Fitting a nanobody to a MafI family immunity protein

How does a binder grip a mostly helical surface where an exposed tryptophan and several alanines lie among charged side chains? It has to cover the nonpolar parts without stranding the polar groups that it cuts off from water. Our target, a MafI family immunity protein from Actinomycetes (possibly just one domain of it), poses this problem to a nanobody. Nothing here rests on a binding measurement: every structure and every effect is a prediction.

Target: MSPEEYLGAVKAVAWEAADYLPAERLAEVHSLIDHGEPAEGLCSLAWAIVNEQVQVPAALINAIYEFTAEVIEDEFMPTDLRKFQLSDGGR

Starting nanobody: QVQLQESGGGLVQAGGSLRLSCAASGYTDSIDIMGWYRQAPGKEREFVAAISWDGSTYYADSVKGRFTISRDNAKNTVYLQMNSLKPEDTAVYYCAASLKDRVSLKYWGQGTQVTVSS

Backbone model:
Amino acid sequence: MSPEEYLGAVKAVAWEAADYLPAERLAEVHSLIDHGEPAEGLCSLAWAIVNEQVQVPAALINAIYEFTAEVIEDEFMPTDLRKFQLSDGGR
Amino acid sequence: QVQLQESGGGLVQAGGSLRLSCAASGYTDSIDIMGWYRQAPGKEREFVAAISWDGSTYYADSVKGRFTISRDNAKNTVYLQMNSLKPEDTAVYYCAASLKDRVSLKYWGQGTQVTVSS
Repeated sequence: MSPEEYLGAVKAVAWEAADYLPAERLAEVHSLIDHGEPAEGLCSLAWAIVNEQVQVPAALINAIYEFTAEVIEDEFMPTDLRKFQLSDGGR
Repeated sequence: QVQLQESGGGLVQAGGSLRLSCAASGYTDSIDIMGWYRQAPGKEREFVAAISWDGSTYYADSVKGRFTISRDNAKNTVYLQMNSLKPEDTAVYYCAASLKDRVSLKYWGQGTQVTVSS
């Protein structure tokens, strides 16, 4: 995946997340993405999901893991992110 | 500030193809990202595809390899080419866009119905 493709994917994940999280919680996510830290932005998004206790589609969580796996050490990621996967109709 | 108008929906047989268009008007110079969502009866609206101003694309897993999003920057129009359509693709398809200065705020079109018969 090229750096440009990676950045676009990260932006789209954050864009979808706006349907589930308040704008003030996404401000840090977008700031990190806009300032050259896209993986760190998705890490912040993972924590926002856990801290806000919002249910999100499984695909959103999968994308967060996919795009942070090679950059963010596991110890910086929330351990309980999967608990917030939508249980009804969410895929 | 931004108005979105979808077109191209309709009835198609499974295995067929359809092309959706979304024309943006109004305050279009600041658009950062455009995309498509869909909502089937009794289901939550779900992400389908997005394209950033730089041409980068992202797809939901359920449509990868079958759907292609593209953009005509001169016309402020995005397209969704839908191939190998399945009955589970039946939904109202909505165009969405966000501006660079407020990426969390989405403008929405009115939706266009896509019906895939088996």

Residues are numbered sequentially along each chain, not by an antibody scheme. All edits are in the nanobody. Each mutant is built on, and compared with, the best design so far, called the reference.

1. Problem: K106 in CDR3 lies against the target's W15, hydrogen-bonds to its backbone and forms a salt bridge with the target's D19. What does K106W do? Solution: The mutant is predicted to bind far more weakly. No reliable pose emerges, so it has no contacts to inspect. Tryptophan offers more surface but no positive charge, and losing the partner for D19 is a likely cost.

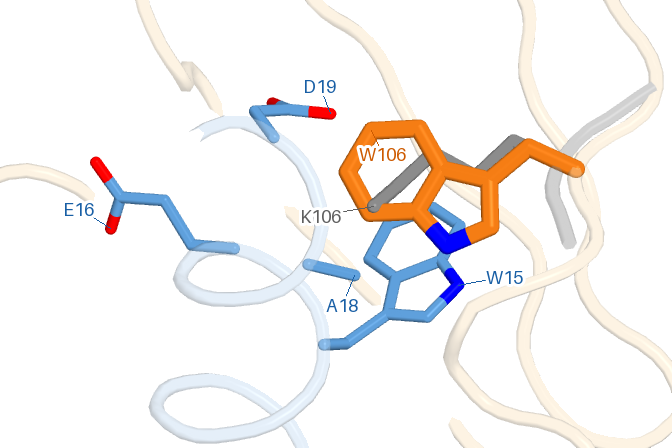
K106W near target W15, E16, A18 and D19, with the old side chain in gray, the new one in orange and the target's residues in blue. Only one of the repeated predictions is pictured each time, with dashes for its possible hydrogen bonds; a bond that most other predictions lack is treated as absent in the text.

2. Problem: S98 in CDR3 touches the target's W15 and hydrogen-bonds to it. How does S98L fare? Solution: The edit is computed to be strongly unfavorable, and the binder's placement becomes uncertain. Leucine has no hydroxyl for that bond and may also be too bulky.

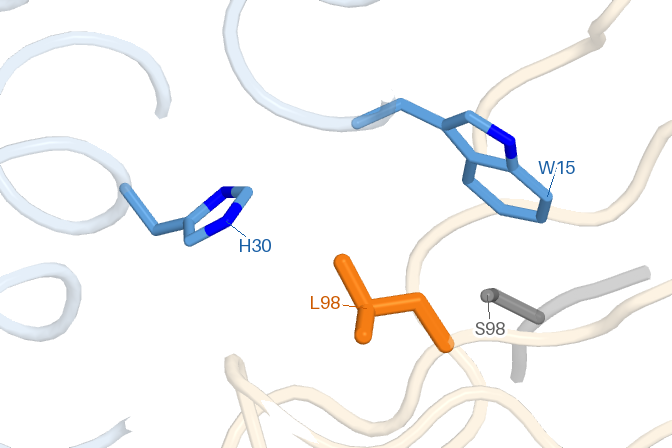
S98L with target W15 and H30.

3. Problem: G35 in CDR1 only grazes the target's W15, while S104 in CDR3 hydrogen-bonds to the target's H30. What follows from G35I/S104Y? Solution: This is a much poorer predicted binder, with no dependable pose. Both edits add bulk and either could crowd the interface, but their effects cannot be separated.

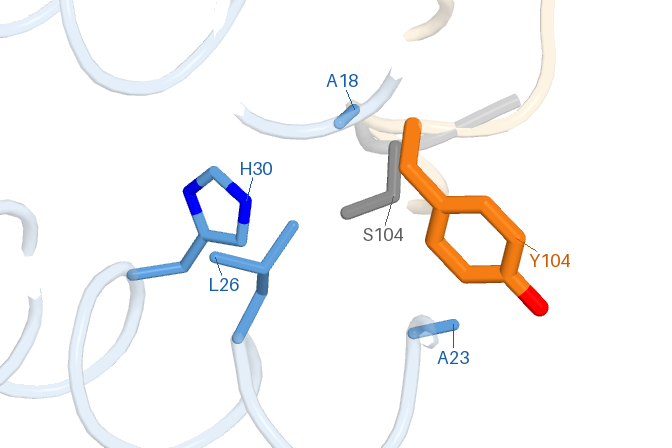
S104Y with target A18, A23, L26 and H30.

4. Problem: Y58 in CDR2 rests on the target's A12, V13 and F67, and S98 bonds to the target's W15. What about Y58W/S98K? Solution: The pair is far inferior by the score, and the complex cannot be modelled with confidence. Lysine may fit poorly in the serine's place, or the larger ring at 58 may be at fault.

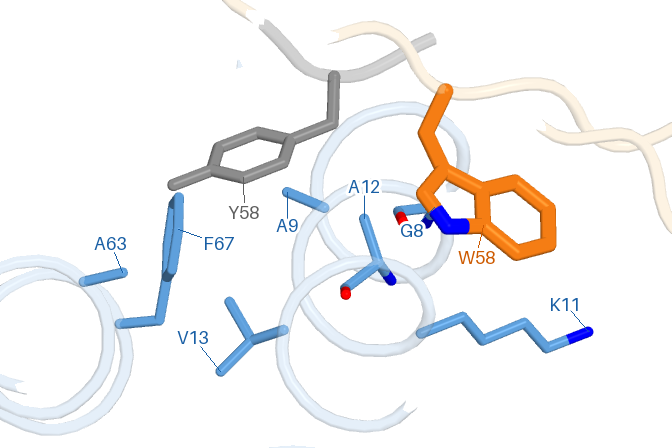
Y58W with target residues including A12, V13 and F67.

5. Problem: I33 in CDR1 contacts the target's A12 and W15, and A96 in CDR3 also meets W15. How does I33L/A96V compare? Solution: It is predicted to bind more weakly, again without a trustworthy pose. Both edits keep the surface nonpolar, so shape is the likelier issue, whether from the shifted branch at 33 or the added methyl groups at 96.

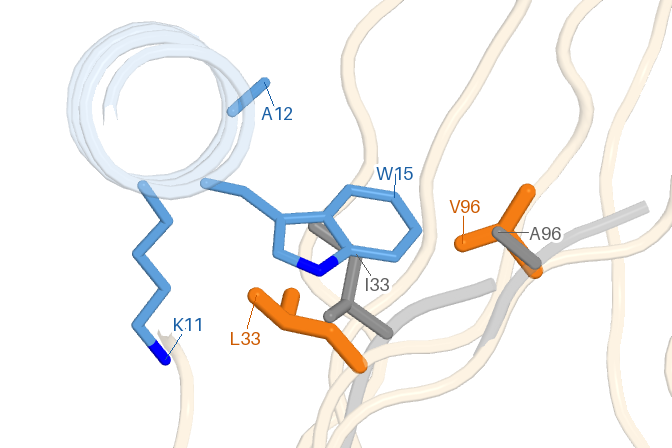
I33L/A96V with target K11, A12 and W15.

6. Problem: Y58 covers the target's A12, V13 and F67 with an aromatic ring. What happens with the aliphatic replacement Y58L? Solution: The edit is computed to be unfavorable, and no pose is well supported. Hydrophobicity alone seems insufficient here; the flat ring or its polar tip may matter.

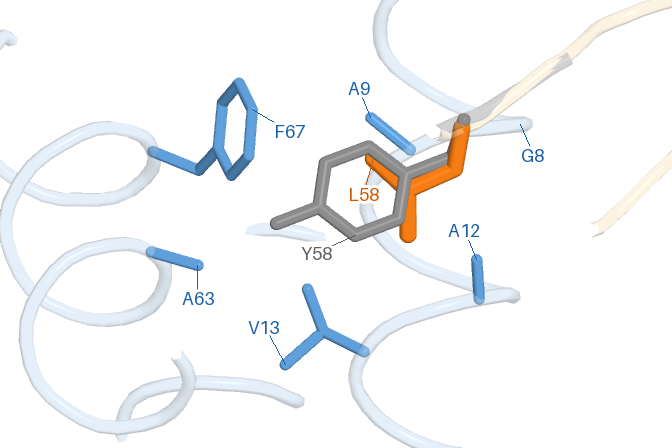
Y58L with target residues including A12, V13, A63 and F67.

7. Problem: Take the same tyrosine, on the same target patch of A12, V13 and F67. What does Y58W do alone? Solution: It gives a poorer predicted binder whose position is unresolved. The indole may be too large for the patch. The drop is smaller than in mutant 4, which suggests that S98K carries a cost of its own.

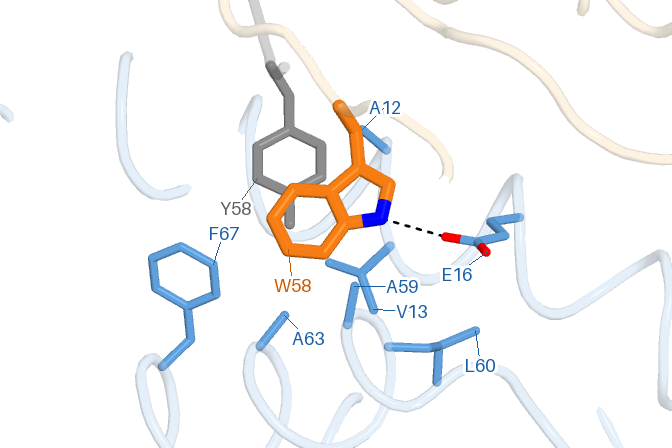
Y58W with target residues including A12, V13, E16 and F67.

8. Problem: D54 in CDR2 makes no lasting contact with the target. What is the effect of D54G? Solution: The mutant is predicted to bind more tightly and becomes the reference. G54 makes no steady contact either, but the interface shifts: binder I33 reaches target K11, S52 meets target G8, and Y58 hydrogen-bonds to target E16. The bonds from S56 to the target's E4 backbone and from S104 to its H30 disappear. The benefit looks indirect, perhaps from a freer loop or less negative charge facing an acidic target.

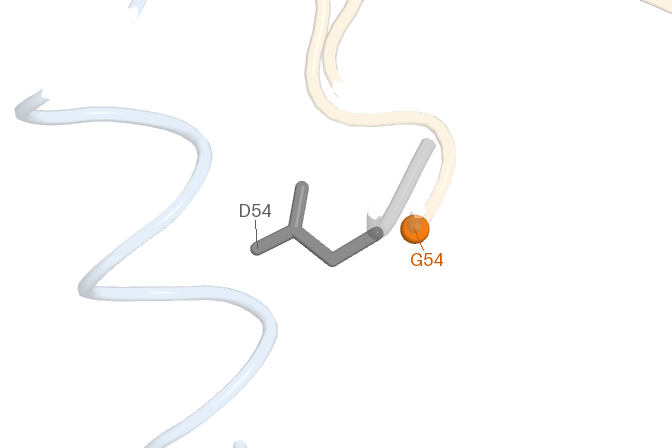
D54G, with no target residue near enough to be drawn.

9. Problem: In this reference, D32 in CDR1 forms a salt bridge with the target's K11. What does D32Q bring? Solution: The mutant is much inferior by the score and has no convincing pose. Glutamine can hydrogen-bond but is neutral and longer, so the charge pair probably matters.

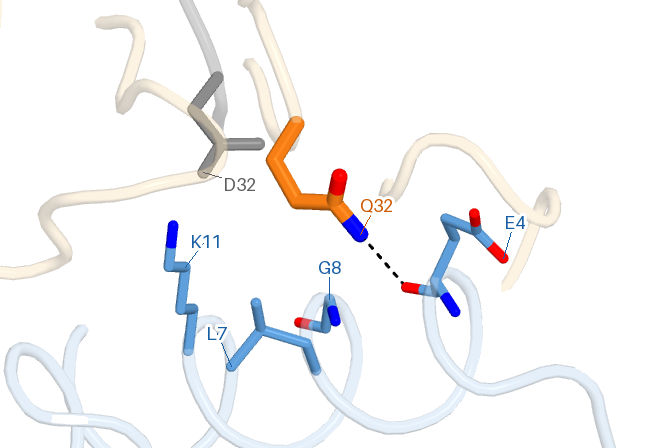
D32Q with target E4, L7, G8 and K11.

10. Problem: D32 pairs with the target's K11, and S52 in CDR2 sits against the target's G8. How does D32A/S52R fare? Solution: Predicted binding is far weaker, and the binder cannot be placed reliably. Losing the salt bridge could suffice, as mutant 9 suggests, although arginine may also be hard to accommodate against the helix.

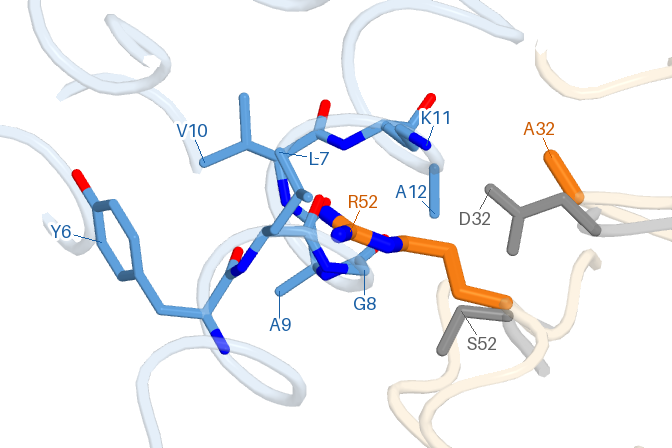
D32A/S52R with target residues including G8, K11 and A12.

11. Problem: V103 in CDR3 contacts the target's K11 and H30. What comes of V103I? Solution: The edit is computed to be favorable and is carried forward. I103 keeps those contacts, reaches the target's W15, and makes backbone hydrogen bonds with target W15 and D34. The extra carbon probably fills space beside the indole while preserving valine's branched shape.

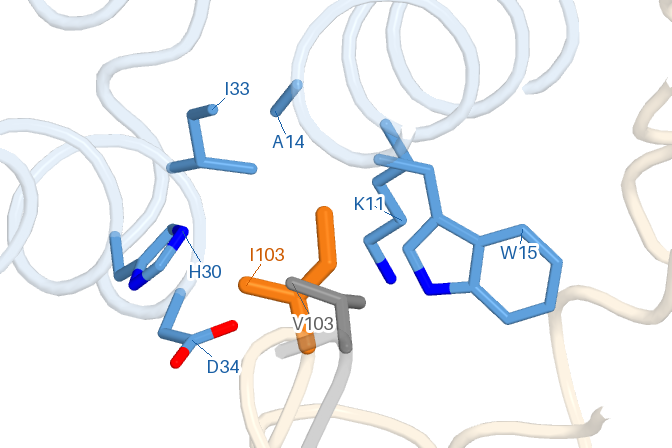
V103I with target residues including K11, W15, H30 and D34.

12. Problem: S56 in CDR2 now hydrogen-bonds to the backbone of the target's E5 and lies against its G8 and A9. What does S56G do? Solution: The mutant is a far better predicted binder and takes over as the reference. G56 only brushes those residues. Framework D61 trades a hydrogen bond to the target's A59 backbone for one to its N62, and I103 leaves target K11. These contacts do not explain so large a gain; glycine may let the loop settle with less strain.

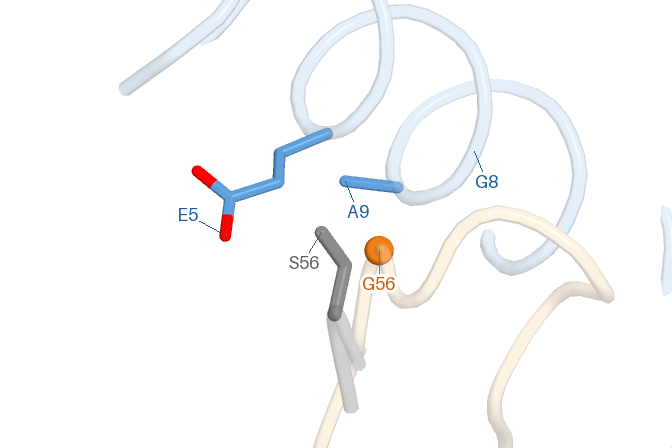
S56G with target E5, G8 and A9.

13. Problem: G35 is just within reach of the target's W15, and S52 touches the target's G8. How does G35S/S52A compare? Solution: The pair is computed to be highly unfavorable, leaving the pose in doubt. Any side chain at 35 may be an obstacle, which would fit mutant 3, or the hydroxyl at 52 may be needed. Neither edit is tested alone.

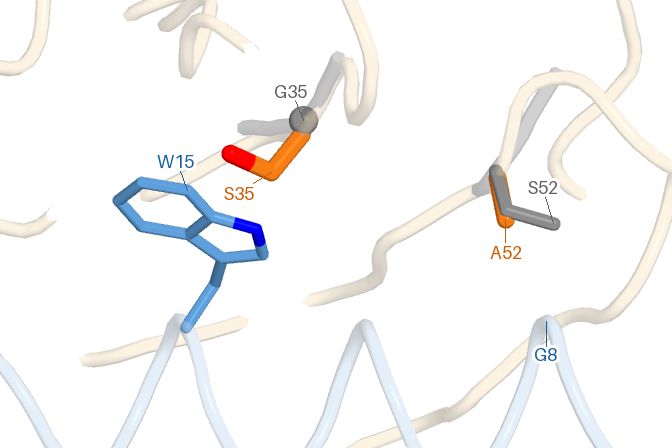
G35S/S52A with target G8 and W15.

14. Problem: The binder's I33 lies against the target's K11 and W15. What is the result of I33V? Solution: The mutant is about level by the score, so the reference keeps isoleucine. V33 holds on to W15 but loses K11, suggesting that this contact with the lysine contributes little.

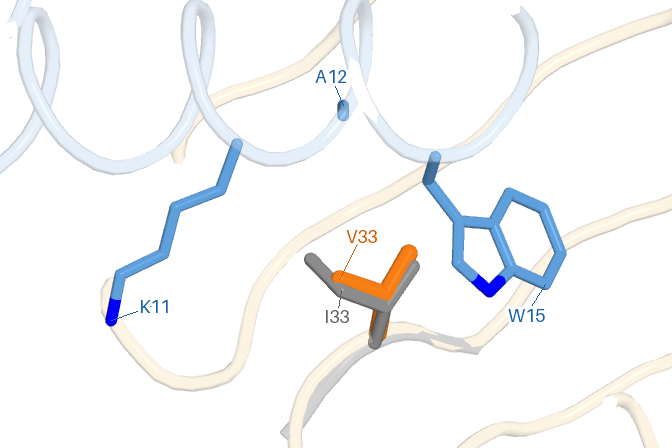
I33V with target K11, A12 and W15.

15. Problem: I33 still touches target K11 and W15. Y58 now contacts target A12, V13, E16, A59 and A63, with hydrogen bonds to E16 and the L60 backbone. What about I33V/Y58H? Solution: The mutant is superior by the score, and both edits enter the reference. V33 keeps only W15. H58 gives up A63 and L60 but retains the rest, including the bond to E16. Binder A50 gains contact with target A12, S52 bonds to the target's G8 backbone, and D61 loses its bond to target N62. Since I33V alone is neutral, the gain probably comes from Y58H or from the combination. A compact polar ring may suit this patch in a way that leucine and tryptophan do not.

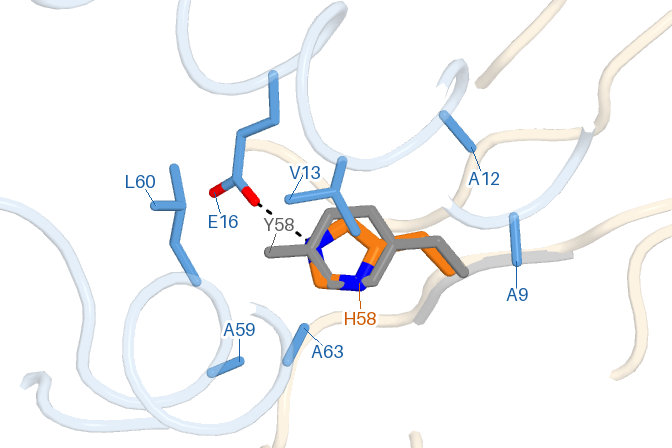
Y58H with target residues including A12, V13, E16 and A59.

16. Problem: S98 still contacts the target's W15 and hydrogen-bonds to it. What does S98A change? Solution: The mutant is predicted to bind more weakly. A98 stays against W15, but the hydrogen bond is gone. Alanine adds no bulk, so the hydroxyl itself appears useful, consistent with the leucine and lysine mutants.

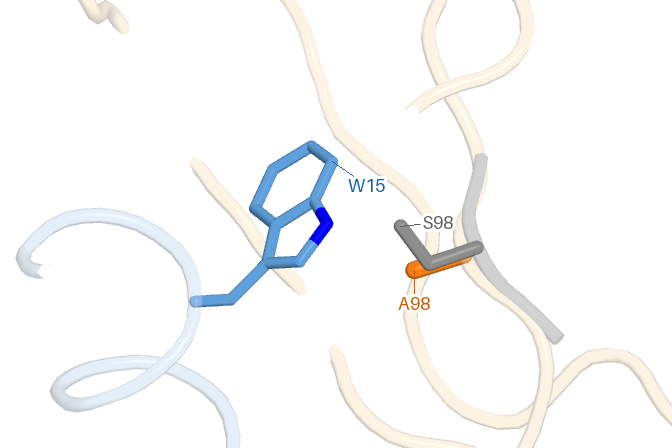
S98A with target W15.

17. Problem: A50 in CDR2 lies against the target's A12 and W15. How does A50W fare? Solution: It is a much poorer predicted binder, for which no credible pose is found. Alanine already reaches the helix, so an indole probably has no room.

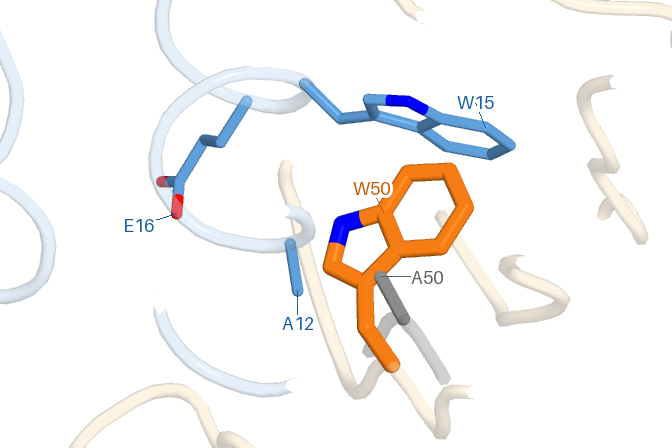
A50W with target A12, W15 and E16.

The best design overall is mutant 15, which carries I33V/D54G/S56G/Y58H/V103I. It is predicted to bind far more tightly than the starting nanobody, and its interface is modelled with confidence.

Final nanobody: QVQLQESGGGLVQAGGSLRLSCAASGYTDSIDVMGWYRQAPGKEREFVAAISWGGGTHYADSVKGRFTISRDNAKNTVYLQMNSLKPEDTAVYYCAASLKDRISLKYWGQGTQVTVSS

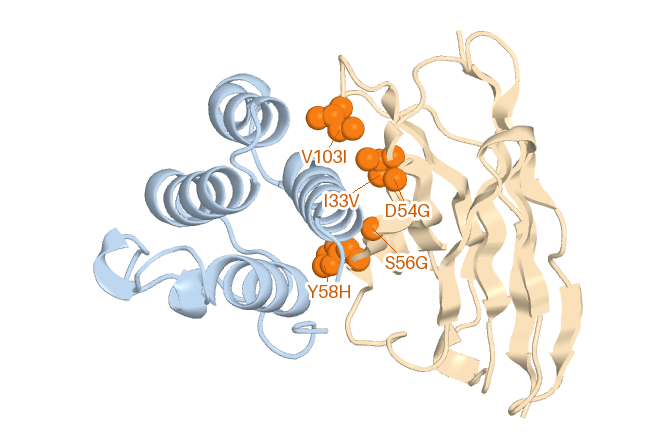
The final complex, with the target in pale blue, the binder in pale orange and the side chains that differ from the start as orange spheres.

What, then, does this target want? The predictions favor a close-fitting enclosure for its W15, built from the binder's framework aromatics Y37 and F47, small A50 and A96, branched V33 and I103, and the hydroxyl of S98. Around it they favor matched polar partners: binder D32 for target K11, K106 and Y37 for target D19, and S104 for target H30. Position 58 does best with a modest polar ring that covers target A12 and V13 and bonds to E16. In CDR2, glycine is favored at 54 and 56, while S52 bonds to the target's G8 backbone.

The predictions argue against removing the charge at 32 or 106, losing the hydroxyl at 98, putting tryptophan at 50, or putting leucine or tryptophan at 58. Larger residues at 35, 96 and 104, and replacements at 52, are also suspect, though they appear only in paired edits. On this surface, computed gains come from small adjustments of fit and from trimming CDR2, and large new side chains are best avoided.